Nanobody recognition of a TfoX/Sxy family protein

The surface that this nanobody covers on its target, a TfoX/Sxy family protein, combines a methionine-rich patch, a loop bearing two arginines, and the first residues of the chain. It offers flexible nonpolar side chains close to positive charge. All structures here are computed models, and the binding outcomes are predictions drawn from them, not measurements.

Target sequence: MDRPSVSEAARRAYDTIADRLVADGAARGQMMGMPTLYIGGKAFVGLFGDAMVFKLDGDAHTDALGLPGAALFDPSGRGRPMKAWVQVPLQAASGWPQLADEALLTARTSPASRSSRATR

Starting nanobody: QVQLQESGGGLVQAGGSLRLSCAASGSISEGDFVTWYRQAPGKQREWVATMYSVDITDYASSVEGRFTLSRDNAKNTVYLQMNSLKPEDTAVYYCNLLTEDALYWGQGTQVTVSS

Residues are numbered sequentially along each chain, without an antibody numbering scheme. At the start, the binder's CDR1 and CDR2 loops meet the target loop carrying P75, S76, R78 and R80, while CDR3 rests on target M31, M32 and Y38. The binder's framework also takes part, with Y37 against target Q30 and W47 against target M1, R3 and G33. Each mutant is made from, and compared with, the parent sequence, meaning the best design so far. Every swap is in the binder.

1. I56V shortens a CDR2 isoleucine that lies against target R78 and R80. The swap is predicted to make the nanobody bind far worse, and the parent sequence stays. The mutant has no reliable modelled pose, so its contacts cannot be read. Arginine has a hydrocarbon stem beneath its charged tip, and valine, one carbon smaller than isoleucine, may cover those stems less well.

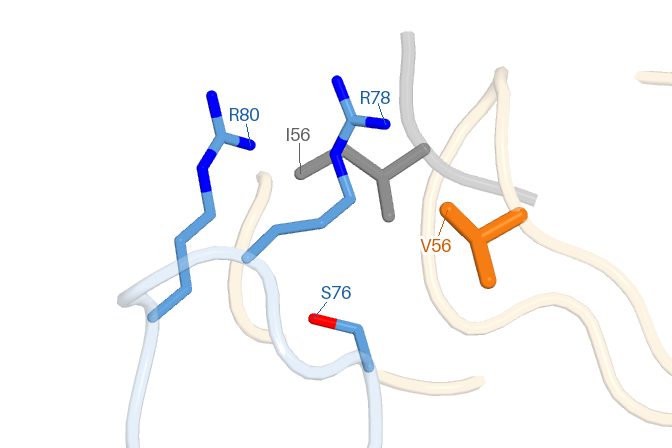
The I56V swap, with the old side chain in gray, the new one in orange, and target S76, R78 and R80 in blue. These views use one predicted model apiece and draw its polar contacts as dashes; the text follows the consensus of the predictions, so the two can differ.

2. Y52L replaces a CDR2 tyrosine that hydrogen-bonds to target R3 and rests on target M32, P75 and S76. In the prediction it appears severely detrimental to binding, and it is dropped. No dependable pose emerges. Leucine has neither the hydroxyl nor the flat ring, so it probably gives up both the hydrogen bond and much of the packing.

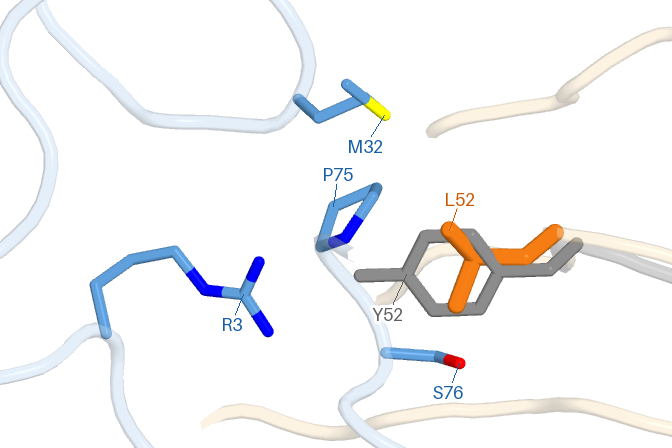
Y52L laid onto the earlier design's pose, beside target R3, M32, P75 and S76.

3. I56W puts a large aromatic group in place of the isoleucine touching target R78 and R80. Against the parent sequence, computed binding is far worse, and I56 remains. The placement of this mutant on the target is uncertain. A plausible reading is that the rigid indole is too bulky to sit against the arginine loop.

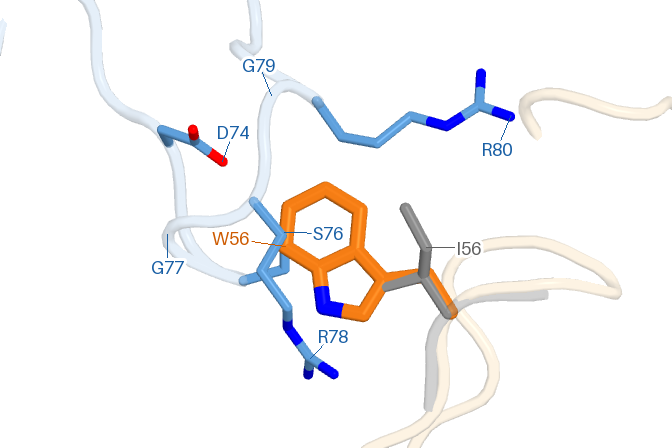
I56W laid onto the earlier design's pose, with target D74, S76, G77, R78, G79 and R80.

4. G31D adds an acidic side chain in CDR1, where glycine has no steady contact with the target. Owing to this swap, the complex is predicted to strengthen, and D31 enters the parent sequence. The aspartate forms a salt bridge with target R80. The gain likely comes from placing a complementary charge at a previously idle position within reach of that arginine.

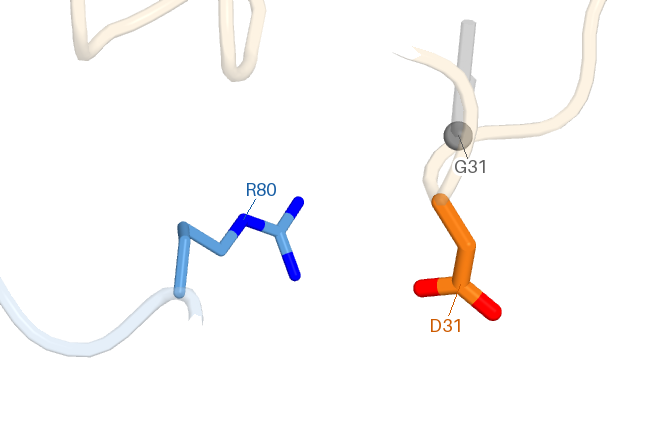
G31D beside target R80.

5. T57I exchanges a CDR2 threonine, whose backbone hydrogen-bonds to target R78, for a nonpolar residue with similar branching. The swap makes the nanobody bind better in the model and is carried forward. I57 only grazes R78, and binder E64 loses its hydrogen bond to the backbone of target M1. These contacts do not explain the improvement.

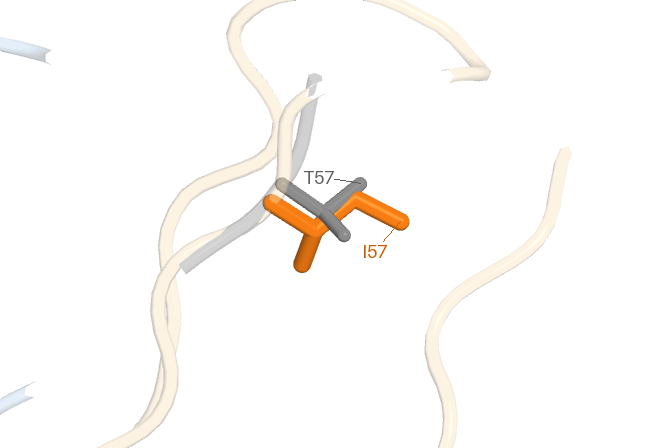
T57I, with no target residue near enough to be drawn.

6. Y52F removes the hydroxyl from the tyrosine, which in this parent hydrogen-bonds to target R3, touches target P75 and S76, and bonds through its backbone to target R80. The swap appears detrimental to predicted binding and is not kept. F52 retains the backbone bond and lies on target M32, P75 and S76, but the bond to R3 is gone. Since the ring still packs, the hydroxyl seems to make a contribution of its own.

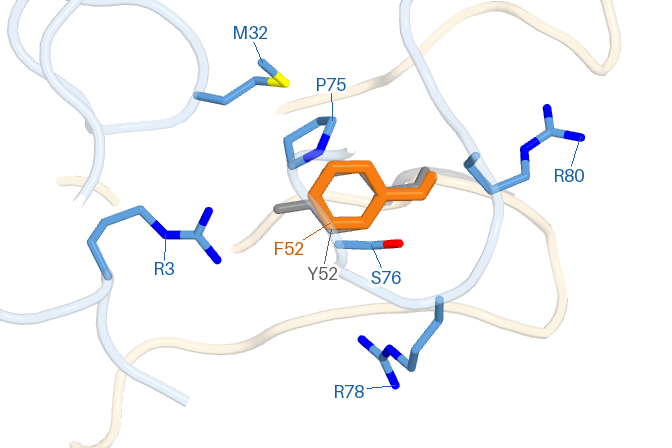
Y52F among target R3, M32, P75, S76, R78 and R80.

7. L98Y enlarges a CDR3 leucine nestled against target M31, M32 and M82. The mutant is computed to bind worse than the parent sequence, which keeps L98. The tyrosine still touches M31 and M82 and gains a hydrogen bond to target W85, but loses M32. The methionine cluster may fit a compact aliphatic group better than a rigid ring, and the added hydrogen bond evidently does not compensate.

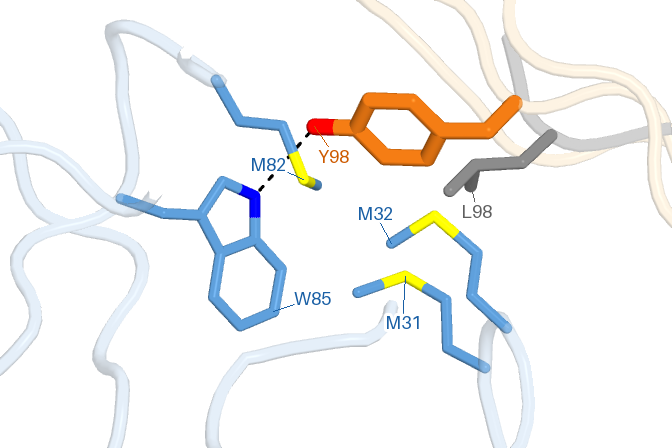
L98Y with target M31, M32, M82 and W85.

8. D101T neutralizes a CDR3 aspartate that lies against target K55 and forms a salt bridge with it. With this swap the modelled complex weakens, so D101 stays. Threonine makes no lasting contact with the target. The simplest inference is that its neutral hydroxyl cannot replace the attraction between a carboxylate and the lysine.

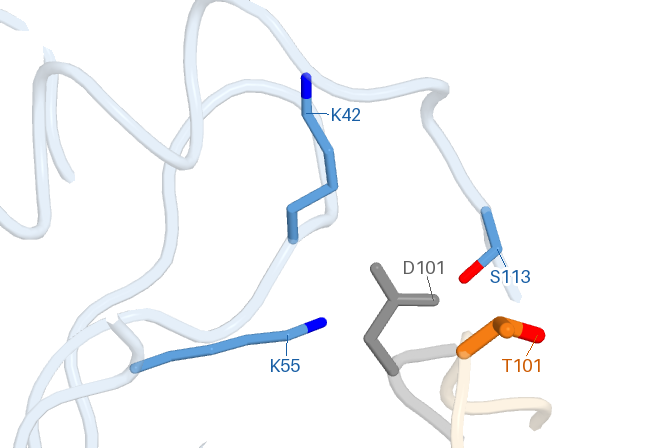
D101T with target K42, K55 and S113.

9. L103E introduces a charge in CDR3, where leucine touches target M31 and Y38. The swap is expected to make the nanobody bind better, and E103 joins the parent sequence. Glutamate still lies against Y38 and now hydrogen-bonds to it, a pairing that suits a residue with both a nonpolar stem and an accepting tip. That bond probably outweighs the losses elsewhere: binder Y37 no longer bonds to the backbone of target G33, and target D2 loses its packing with binder W47 and its bond to the backbone of binder S61.

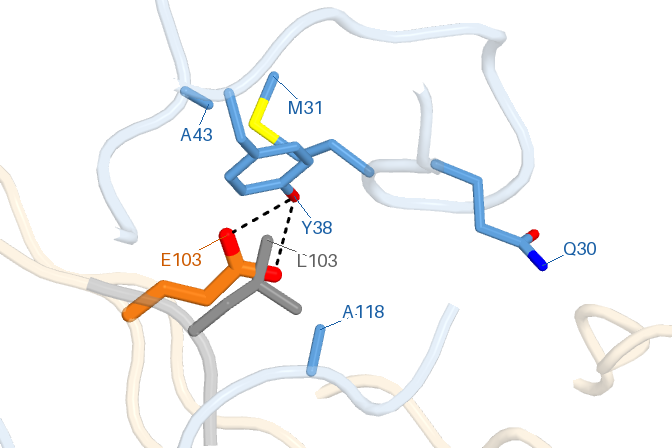
L103E with target Q30, M31, Y38, A43 and A118.

10. D58S removes a CDR2 carboxylate that forms a salt bridge with target R78 but also sits near the like charge of target D2. The swap appears harmful to binding in the model and is set aside. Serine has no steady partner on the target, and binder W47 loses contact with target M1. The attraction to R78 seems to be worth more than any relief from repulsion by D2.

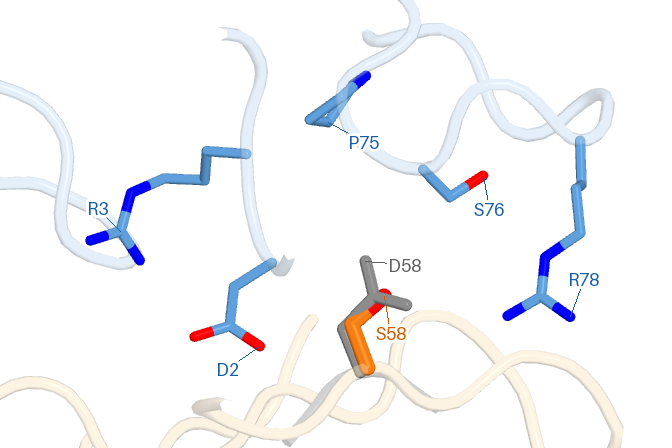
D58S with target D2, R3, P75, S76 and R78.

11. V34I adds a carbon to a CDR1 valine that has no regular contact with the target. Predicted binding is about equivalent to that of the parent sequence, which retains V34. Isoleucine does not engage the target either, so this conservative change probably goes unnoticed at the interface.

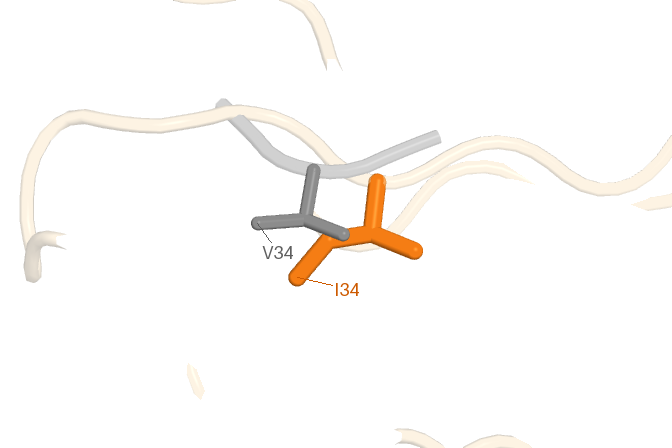
V34I, with no target residue close enough to show.

12. S53I places a branched, nonpolar side chain where a CDR2 serine touches target R80. As a result, the complex is predicted to weaken, and S53 is retained. I53 still touches R80, but binder F33, Y52 and I56 all stop packing against that arginine. Hydrogen bonds appear from binder Y37 to the backbone of target G33 and from binder S61 to target D2. The larger residue may nudge R80 away from its other partners, at a cost these bonds do not repay.

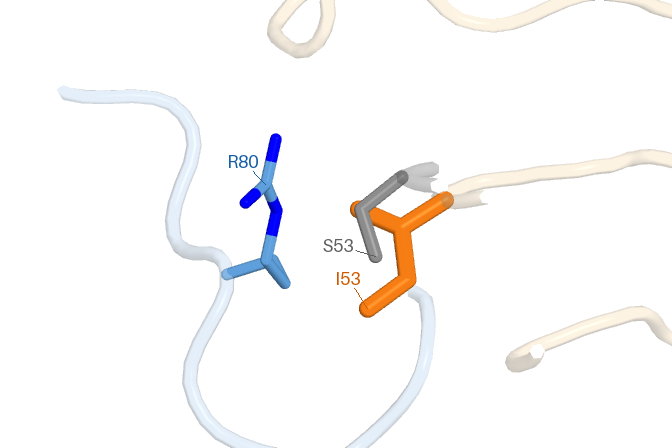
S53I beside target R80.

13. I56Y substitutes a phenol ring for the isoleucine side chain resting on target R78 and R80. The swap appears strongly detrimental to computed binding and is discarded. Y56 touches target M1, S76 and R78 and hydrogen-bonds to the M1 backbone, but leaves R80. Binder F33 also loses R80, binder W47 loses M1, and the backbone of binder R45 loses its bond to target Q30. Taken with valine and tryptophan, this suggests a site closely matched to the size and shape of isoleucine.

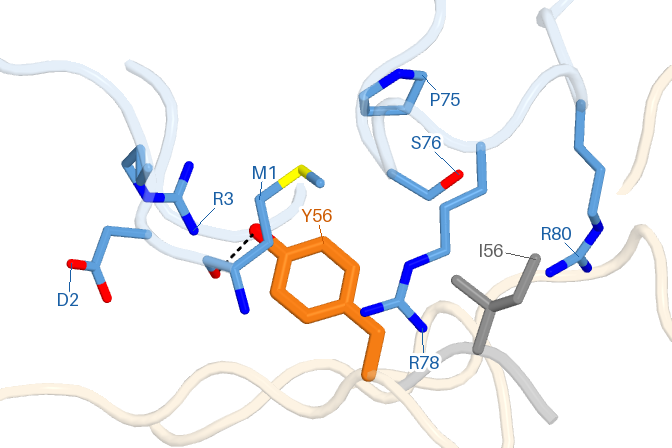
I56Y with target M1, D2, R3, P75, S76, R78 and R80.

14. A102V enlarges a CDR3 alanine that only brushes target S113. The swap is predicted to make the nanobody bind better, and V102 becomes part of the parent sequence. Valine itself has no steady target contact. Elsewhere, the backbone of binder I57 gains a hydrogen bond to target R78, binder S61 bonds to target D2 through both backbone and side chain, and binder F33 loses contact with target R80. Any benefit is probably indirect, perhaps through the shape of CDR3, since the local contacts do not account for it.

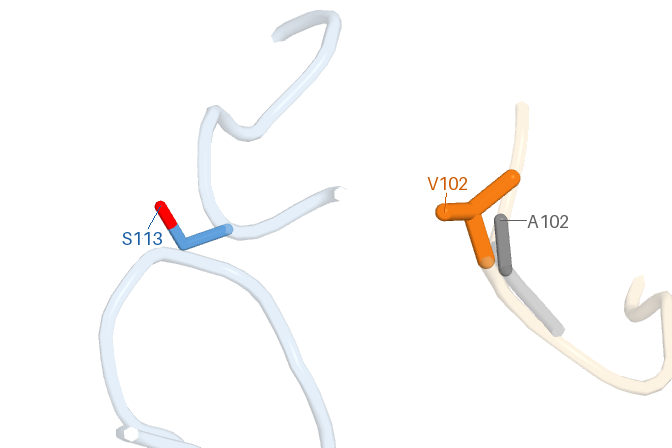
A102V beside target S113.

15. Y52K puts a flexible cation in place of the tyrosine that hydrogen-bonds to target R3, lies on target P75, S76 and R80, and bonds to R80 through its backbone. The swap appears highly damaging to predicted binding, and Y52 stays. Lysine touches P75 and S76 and bonds to the P75 backbone, while the nanobody shifts on the target. New contacts arise, including a salt bridge from binder D55 to target R78, but binder R45, W47 and I56 lose their contacts with target Q30, R3 and R80, respectively. Losing the ring and adding positive charge near arginines are both likely costs.

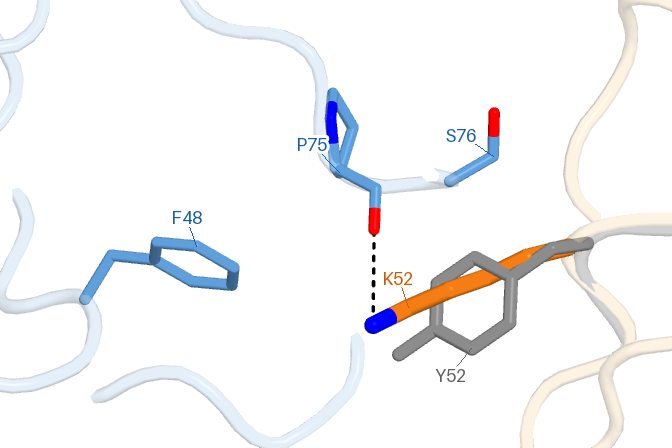
Y52K with the old binder laid onto the new pose, beside target F48, P75 and S76.

16. E103L returns leucine to the position where glutamate touches and hydrogen-bonds to target Y38. Relative to the parent sequence, modelled binding is far worse, so E103 remains. Leucine keeps the packing but cannot make the bond. Binder Y52 stops packing on target R80, and the backbones of binder I57 and E100 lose their bonds to target R78 and K55, respectively. Gains elsewhere, such as binder D101 against target K42, do not appear to offset this. The reversal supports a real role for the polar contact with Y38.

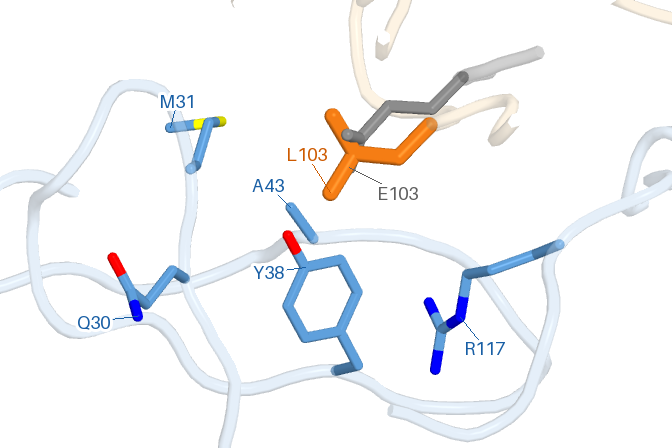
E103L with target Q30, M31, Y38, A43 and R117.

17. E30D shortens a CDR1 glutamate that, in this parent, hydrogen-bonds to target R80 through its backbone. After the swap, the complex is predicted to hold about as well as before, and the parent sequence keeps E30. Aspartate makes the same backbone bond and carries the same charge, which probably explains why side-chain length matters little here.

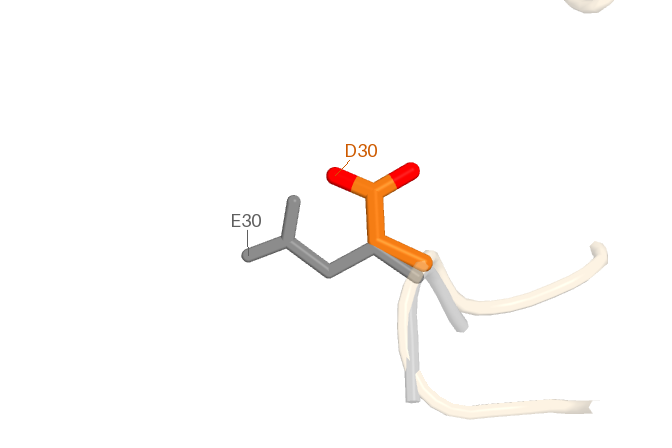
E30D, with no target residue within drawing range.

18. E103F sets an aromatic ring where the glutamate lies against target Y38 and hydrogen-bonds to it. The swap is predicted to make the nanobody bind far worse and is not adopted. Phenylalanine touches target M31 and Y38 without the hydrogen bond, and binder L98 loses contact with target M32. As with leucine, nonpolar packing alone seems a poor substitute for an acceptor facing the tyrosine.

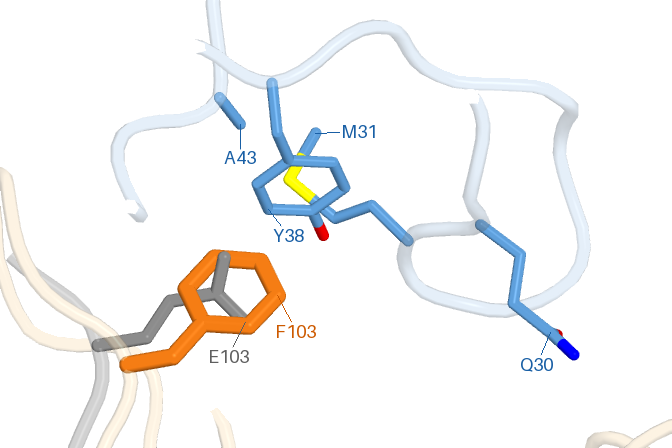
E103F with target Q30, M31, Y38 and A43.

The best design overall is mutant 14, which carries G31D, T57I, A102V and L103E. It is predicted to bind far better than the starting nanobody, and its interface is modelled with confidence.

Final nanobody: QVQLQESGGGLVQAGGSLRLSCAASGSISEDDFVTWYRQAPGKQREWVATMYSVDIIDYASSVEGRFTLSRDNAKNTVYLQMNSLKPEDTAVYYCNLLTEDVEYWGQGTQVTVSS

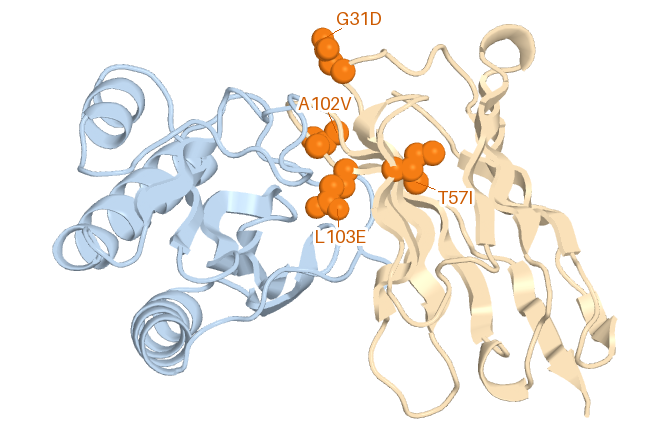
The whole final complex, with the target in pale blue, the binder in pale orange, and the side chains that differ from the start as orange spheres.

Around the target's arginines, the predictions favor acidic residues together with closely fitted packing. Binder D31 pairs with target R80, and binder D58 with target R3 and R78. Within CDR2, tyrosine is preferred at 52, apparently for both ring and hydroxyl, a small serine at 53, and isoleucine at 56. On the methionine patch, the predictions favor leucine at binder position 98, alongside binder F33, Y37 and W47, whose contacts are modelled but untested by swaps. Facing target Y38, they favor glutamate at binder position 103, which can both pack and accept a hydrogen bond.

Binder I57 and V102 are favored for reasons the contacts leave unclear. Aspartate is preferred to threonine at binder position 101, although its salt bridge to target K55 is not among the final contacts. Conservative swaps at binder positions 30 and 34 make little predicted difference. The changes to avoid in the binder, on these predictions, are shrinking residue 56 or making it aromatic, removing the ring or hydroxyl at 52, adding bulk at 53 or 98, and giving up the carboxylates at 58, 101 or 103.